# Shaping a nanobody against an integrase DNA-binding domain

A tyrosine sits on a helix of our target, flanked by a lysine and an isoleucine. The target is an integrase DNA-binding domain-containing protein from Pseudomonadota, possibly one domain of it, and the binder is a nanobody. All structures and outcomes here are computed; nothing comes from an assay.

Target: MRALSKPGRHADGNGLYLIVDPSGARRWVLRVVVQGRRRDIGLGGASLVTLAEAREKALTYRKIARAGGDPLADGRQQ

Starting nanobody: EVQLVESGGGQVETGGSLRLSCQASGSTSSIQLMAWFRQRPGKEREFVATIFRRSGSTTYGSSVKGRFTISRDNAKSTVYLQMNSLKPEDTAVYYCYAGTRSSVSWGQGTQVTVSS

Predicted complex (target, then binder):
């Protein structure tokens, strides 16, 4: 993942994206199928969550979803 | 930062039961969910069970559903894994996981050995 990315949605693979706002703010988002529907799950701001941590979070949420759970059970992460 | 310490592992006969504990310390109010994973010999780490902090919603891996129960004591920042009807294929190192708003944390692991 580039340290200085243009605004937009930058894929890391397996549904993980870095979202860069026009302001330059960066956040991690996981796109995953939850109970038959595609959902976007916020994993935190990139100033606090490293790429490695974002990948670990994404893997865990994918495992929950694959097991039939709902990674959004406690509400949306914004 | 959150630190996790597992306990309760050991050796047990097939059909027996064990209860694992995982106590979290540090910035525990930031925890969003806690989970158990396990790594069987020669295998990759696999998902066992999870519990969300606010709702208490639980999800189980298919190989343990109906036999294992995850529970929590939020006042003690502790999750438990009750493992019943144990089988030799449940032999693994069991790891506690916590996902927080800003990071992830893993415990050191506790060995569970189920003898035939």
């Amino acid at each position: 993942m580039r340290a200085l990315s243009k605004p937009g949605r930058h894929a890391d693979g397996n549904g993980l994206y870095l979202i860069v706002d026009p302001s330059g703010a960066r956040r991690w988002v996981l796109r995953v199928v939850v109970q038959g529907r595609r959902r976007d799950i916020g994993l935190g701001g990139a100033s606090l969550v490293t790429l490695a941590e974002a990948r670990e979070k994404a893997l865990t949420y994918r495992k929950i979803a694959r097991a039939g759970g709902d990674p959004l059970a406690d509400g949306r992460q914004q | 930062e959150v630190q996790l310490v597992e306990s309760g592992g050991g050796q047990v006969e097939t059909g027996g039961s064990l209860r694992l504990s995982c106590q979290a310390s540090g910035s525990t109010s930031s925890i969003q969910l806690m989970a158990w994973f396990r790594q069987r010999p020669g295998k990759e780490r696999e998902f066992v069970a999870t519990i969300f902090r606010r709702s208490g919603s639980t999800t189980y891996g298919s190989s343990v559903k109906g036999r294992f129960t995850i529970s929590r004591d939020n006042a003690k920042s502790t999750v438990y894994l009750q493992m019943n009807s144990l089988k030799p294929e449940d032999t693994a190192v069991y790891y506690c996981y916590a996902g927080t708003r800003s990071s992830v944390s893993w415990g050191q692991g506790t060995q569970v050995t189920v003898s035939s």

Numbering runs sequentially along each chain, without an antibody scheme. The nanobody initially covers the target's helix around Y61, with CDR2 reaching D74 and CDR3 reaching K57 and L48. At each step a script alters the working design, the best one yet, and we compare the two.

## S102->R

In the binder's CDR3, S102 rests against the target's L48. What happens if it becomes arginine?

The variant ranks lower. R102 still meets L48, and the backbone of neighbouring R101 gains a hydrogen bond to the target's K57. A long, positive side chain may be unwelcome so near that lysine.

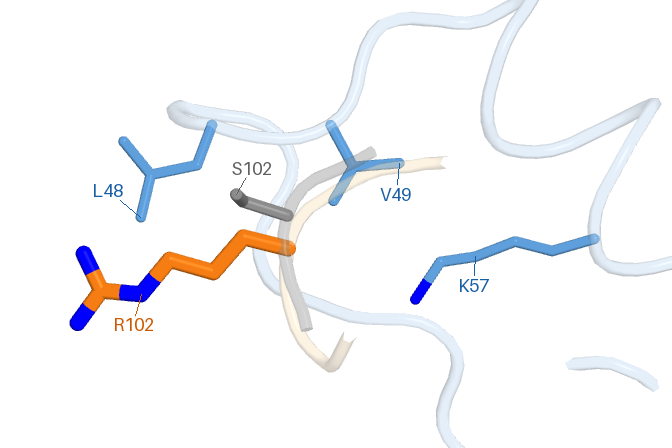
S102->R near target L48, V49 and K57, with the old side chain gray, the new one orange and target residues blue. Each close-up shows one of several predicted models, with close polar atoms joined by dashes; only those that persist from model to model count as bonds in the text.

## R53->K

CDR2's R53 hydrogen-bonds through its backbone to the target's D74. Does swapping it for lysine matter?

Predicted binding is essentially unchanged. K53 makes the same bond, which needs no particular side chain. The starting design remains our working design.

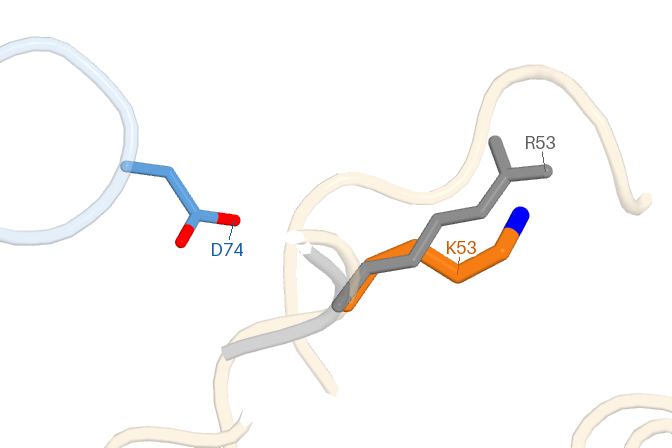
R53->K beside target D74.

## S103->G + V104->F

In CDR3, S103 grazes the target's E53 and K57, while V104 lies against E56 and K57. What do glycine and phenylalanine do here?

This pair is predicted to bind more tightly and becomes the working design. G103's backbone hydrogen-bonds to K57, and F104 spans E53, E56 and K57. Elsewhere contacts shift: framework F37 and R45 engage the target's K63 as F47 leaves it. Glycine may let the loop settle while the ring covers the carbon stems of charged side chains, but we cannot divide the credit.

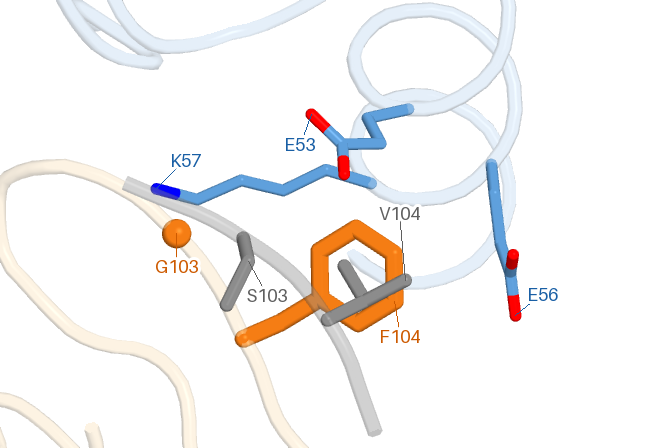
S103->G + V104->F with target E53, E56 and K57.

## G99->D

G99 of CDR3 only brushes the target's Y61. How does an aspartate fare there?

It ranks lower. D99 forms a salt bridge with K57 and a hydrogen bond to Y61, yet the binder's L33 and Y97 both lose their hold on that tyrosine. The new side chain probably disturbs packing worth more than its own bonds.

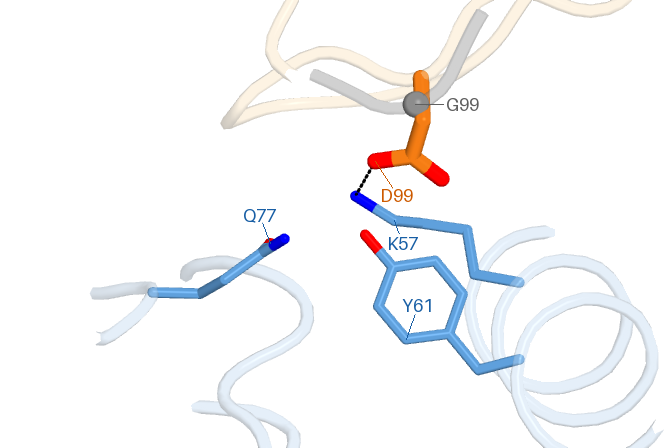
G99->D among target K57, Y61 and Q77.

## Q32->Y + R53->K

CDR1's Q32 now sits at the fringe of the target's Y61, D74 and Q77, and R53 at the fringe of D74. What follows from putting in tyrosine and lysine?

The design ranks far lower, and its position on the target cannot be modelled reliably. Since R53->K alone was neutral earlier, suspicion falls on the tyrosine, though that comparison used a different CDR3.

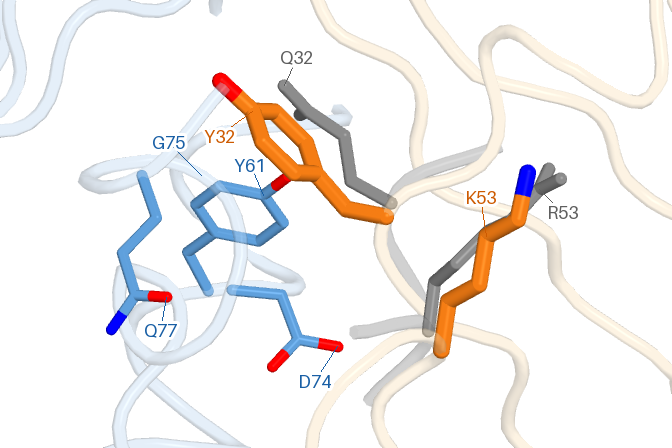
Q32->Y + R53->K near target Y61, D74, G75 and Q77.

## R101->K

The binder's R101 makes only glancing contact with the target's L43, G44 and K57. Is lysine any different?

The ranking hardly moves, and we keep arginine. K101 skims the same residues, suggesting that the two basic side chains are interchangeable here.

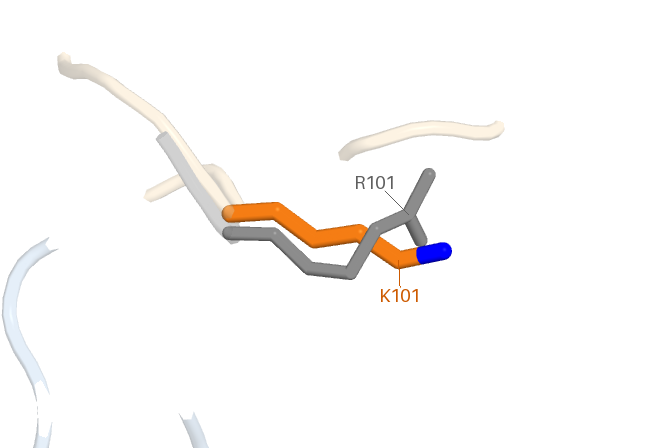
R101->K, with no target residue close enough to be drawn.

## S102->Y + G103->A

S102 now lies loosely by the target's L43, G44, V49 and K57, while G103 bonds to K57. What if both grow, to tyrosine and alanine?

Predicted binding is much weaker. Y102 finds no firm contact, and A103 lacks the backbone hydrogen bond. The loop may need glycine's flexibility, or have little room for a ring; either change could be responsible.

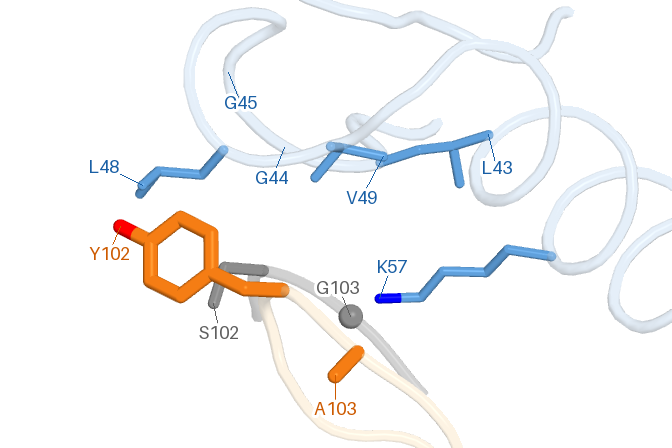
S102->Y + G103->A beside target L43 to G45, L48, V49 and K57.

## G99->Y + R101->V

G99 is just within reach of the target's Y61, and R101 of L43, G44 and K57. Where do tyrosine and valine take us?

They take the design far down the ranking, with no dependable model of the complex. Crowding at position 99 would fit the aspartate result, but the valine may contribute too.

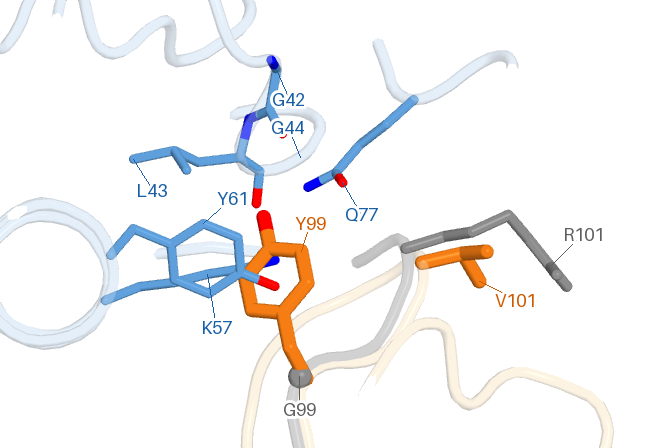
G99->Y + R101->V, laid onto the earlier design's pose, near target G44, K57 and Y61.

## G99->I

Consider G99 on its own again, at the edge of the target's Y61. What about a hydrophobic isoleucine?

The variant is predicted to bind much more weakly. I99 presses against K57, T60 and Y61, and the interface rearranges: some contacts form, but the binder's L33 loses I64, F37 loses T60 and F52 loses G69. With charged and hydrophobic replacements both ranking lower, this spot seems to need glycine's small size or backbone freedom.

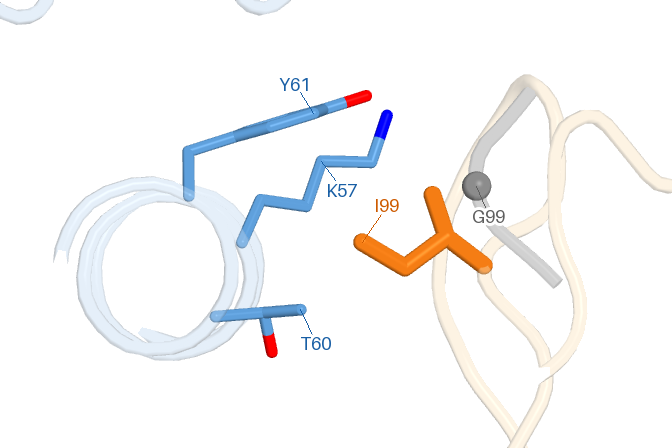
G99->I against target K57, T60 and Y61.

## S102->D

S102 still has only light contact with the target's L43, G44, V49 and K57. What does a negative charge do?

The aspartate variant ranks higher and becomes the working design. D102 hydrogen-bonds to the backbone of the target's G45 and lies against L48, while R101's backbone bonds to K57. That last bond also appeared with arginine at 102, so the likelier explanation is a short acceptor reaching G45, perhaps helped by the nearby positive charge.

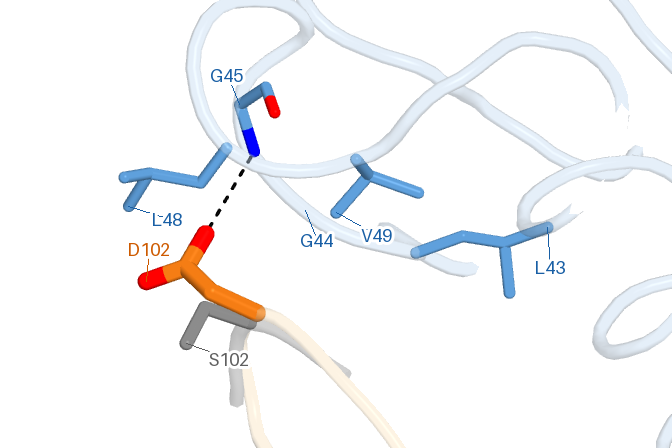
S102->D with target L43 to G45, L48 and V49.

## F52->W + R54->A

In CDR2, F52 covers the target's G69, D70, P71 and D74. R54 leans on D74 and bonds to it through its backbone. How do tryptophan and alanine compare?

Together they are predicted to bind more weakly. W52 keeps P71 and D74 but trades G69 and D70 for A73, and A54 loses the hydrogen bond. Either the shifted ring or the loosened grip on D74 could account for it.

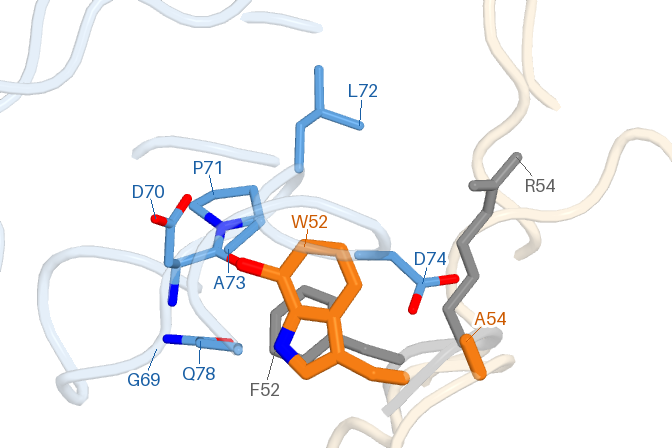
F52->W + R54->A near target G69 to D74 and Q78.

## L33->I

CDR1's L33 nestles against the target's Y61 and I64. Can we tell it from its isomer, isoleucine?

We can: the variant ranks lower. I33 scarcely reaches either residue, probably because branching closer to the backbone puts its bulk in the wrong place.

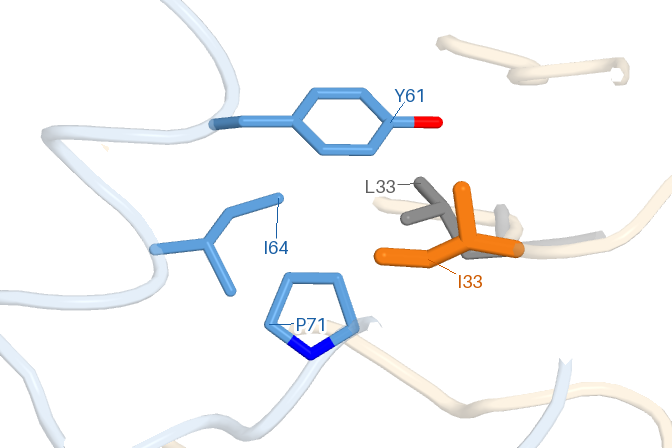
L33->I facing target Y61, I64 and P71.

## S55->T

S55 in CDR2 hydrogen-bonds to the target's D74 through both backbone and side chain. What does threonine's extra methyl group do?

Predicted binding stays about level, and serine is retained. T55 rests against D74 without those bonds, so packing may compensate, or the bonds may be worth less than they appear.

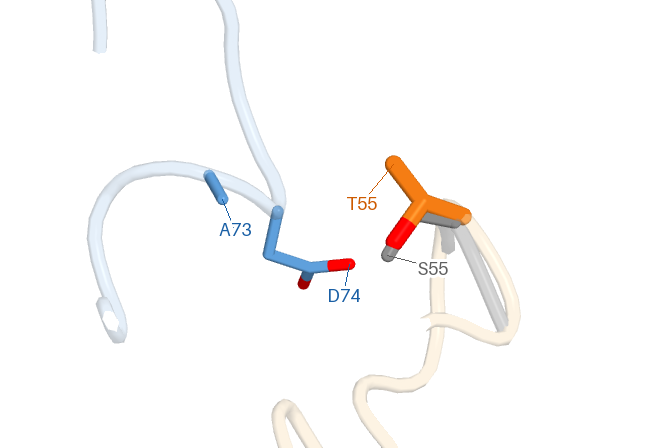
S55->T beside target A73 and D74.

## Y97->K + T100->E

The binder's Y97 lies across the target's T60 and Y61, and T100's backbone bonds to K57. What comes of placing lysine and glutamate here?

The pair ranks far lower, and no trustworthy binding arrangement emerges. Replacing a well-packed ring with a charge is a plausible cause, but the glutamate's share is unknown.

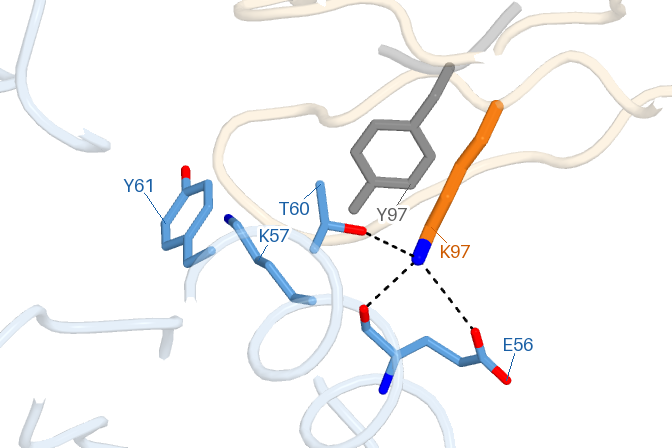
Y97->K near target E56, K57, T60 and Y61.

## F52->S + D102->K

F52 covers the target's G69 to P71 and D74, while D102 holds G45 and L48. What happens with serine at the first site and lysine at the second?

Much weaker binding is predicted. S52 retains only a trace of contact with D74, K102 loses the G45 bond, and R101 lets go of K57. Both sides of the interface loosen, so we cannot blame one change alone.

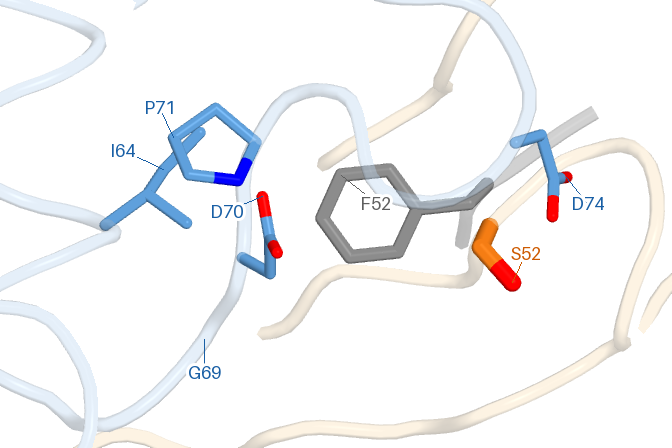
F52->S with target I64, G69, D70, P71 and D74.

## G56->N + G99->K

The binder's G56 in CDR2 skirts the target's D74, as G99 skirts Y61. How do asparagine and lysine fare in their place?

This design falls far lower in the ranking, and its placement is uncertain. That fits every other replacement of G99, though the asparagine's own effect remains unknown.

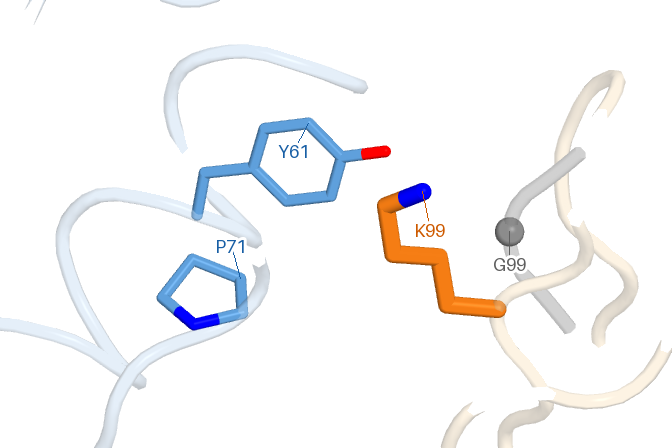
G99->K near target Y61 and P71.

## S55->R + T59->Q

S55 bonds to the target's D74, and the binder's T59 sits against A67, G68 and G69. What do the longer arginine and glutamine bring?

The variant is predicted to bind more weakly and is set aside. R55 keeps the backbone bond to D74 but forms no salt bridge, Q59 retains only G68, and R101 loses its bond to K57. Threonine may suit this shallow turn better, though the changes are not separated.

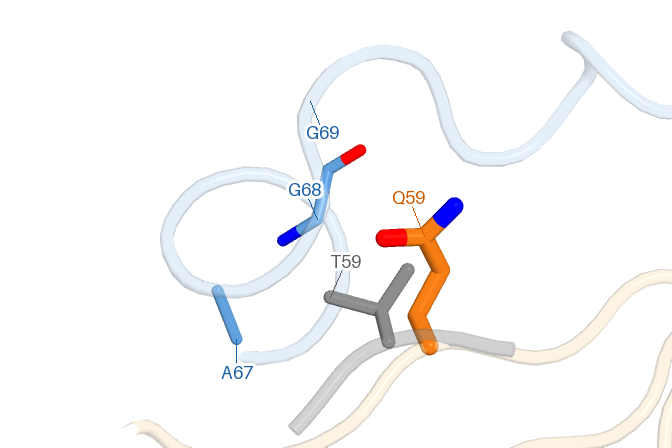
T59->Q beside target A67, G68 and G69.

## What the target wants

The best design carries S102->D + S103->G + V104->F. It ranks far higher than the start, and its interface is predicted with confidence.

Final nanobody: EVQLVESGGGQVETGGSLRLSCQASGSTSSIQLMAWFRQRPGKEREFVATIFRRSGSTTYGSSVKGRFTISRDNAKSTVYLQMNSLKPEDTAVYYCYAGTRDGFSWGQGTQVTVSS

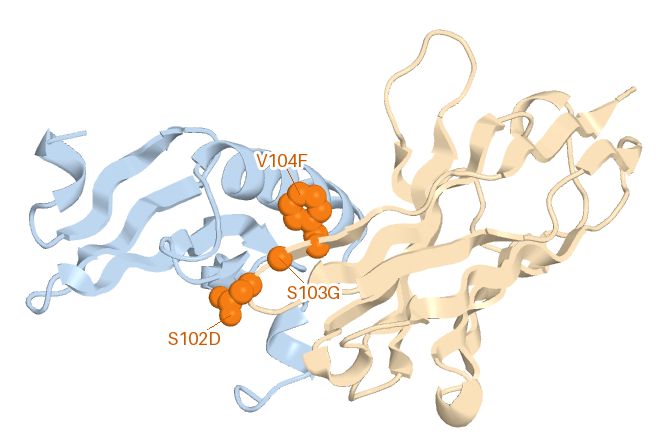
The final complex, target pale blue and binder pale orange, with side chains that differ from the start as orange spheres.

The predictions favor hydrophobic cover for the target's helix from T60 to A67, supplied by the binder's L33, F37, F47 and Y97. Shape matters, with leucine preferred to isoleucine at 33. Around the target's G45 and K57, they favor a short acidic residue at binder position 102 and backbone hydrogen bonds from 100, 101 and 103. Glycine at 103 and phenylalanine at 104, over the target's E53, E56 and K57, are supported as a pair.

From the target's A67 to D74, the favored design keeps F52, R54 and T59, although these were only altered alongside other changes. Conservative swaps appear tolerated at binder positions 53, 55 and 101. The predictions argue against bulky or positive residues at 102 and, most consistently, against replacing glycine at 99, even with a side chain that makes attractive contacts of its own.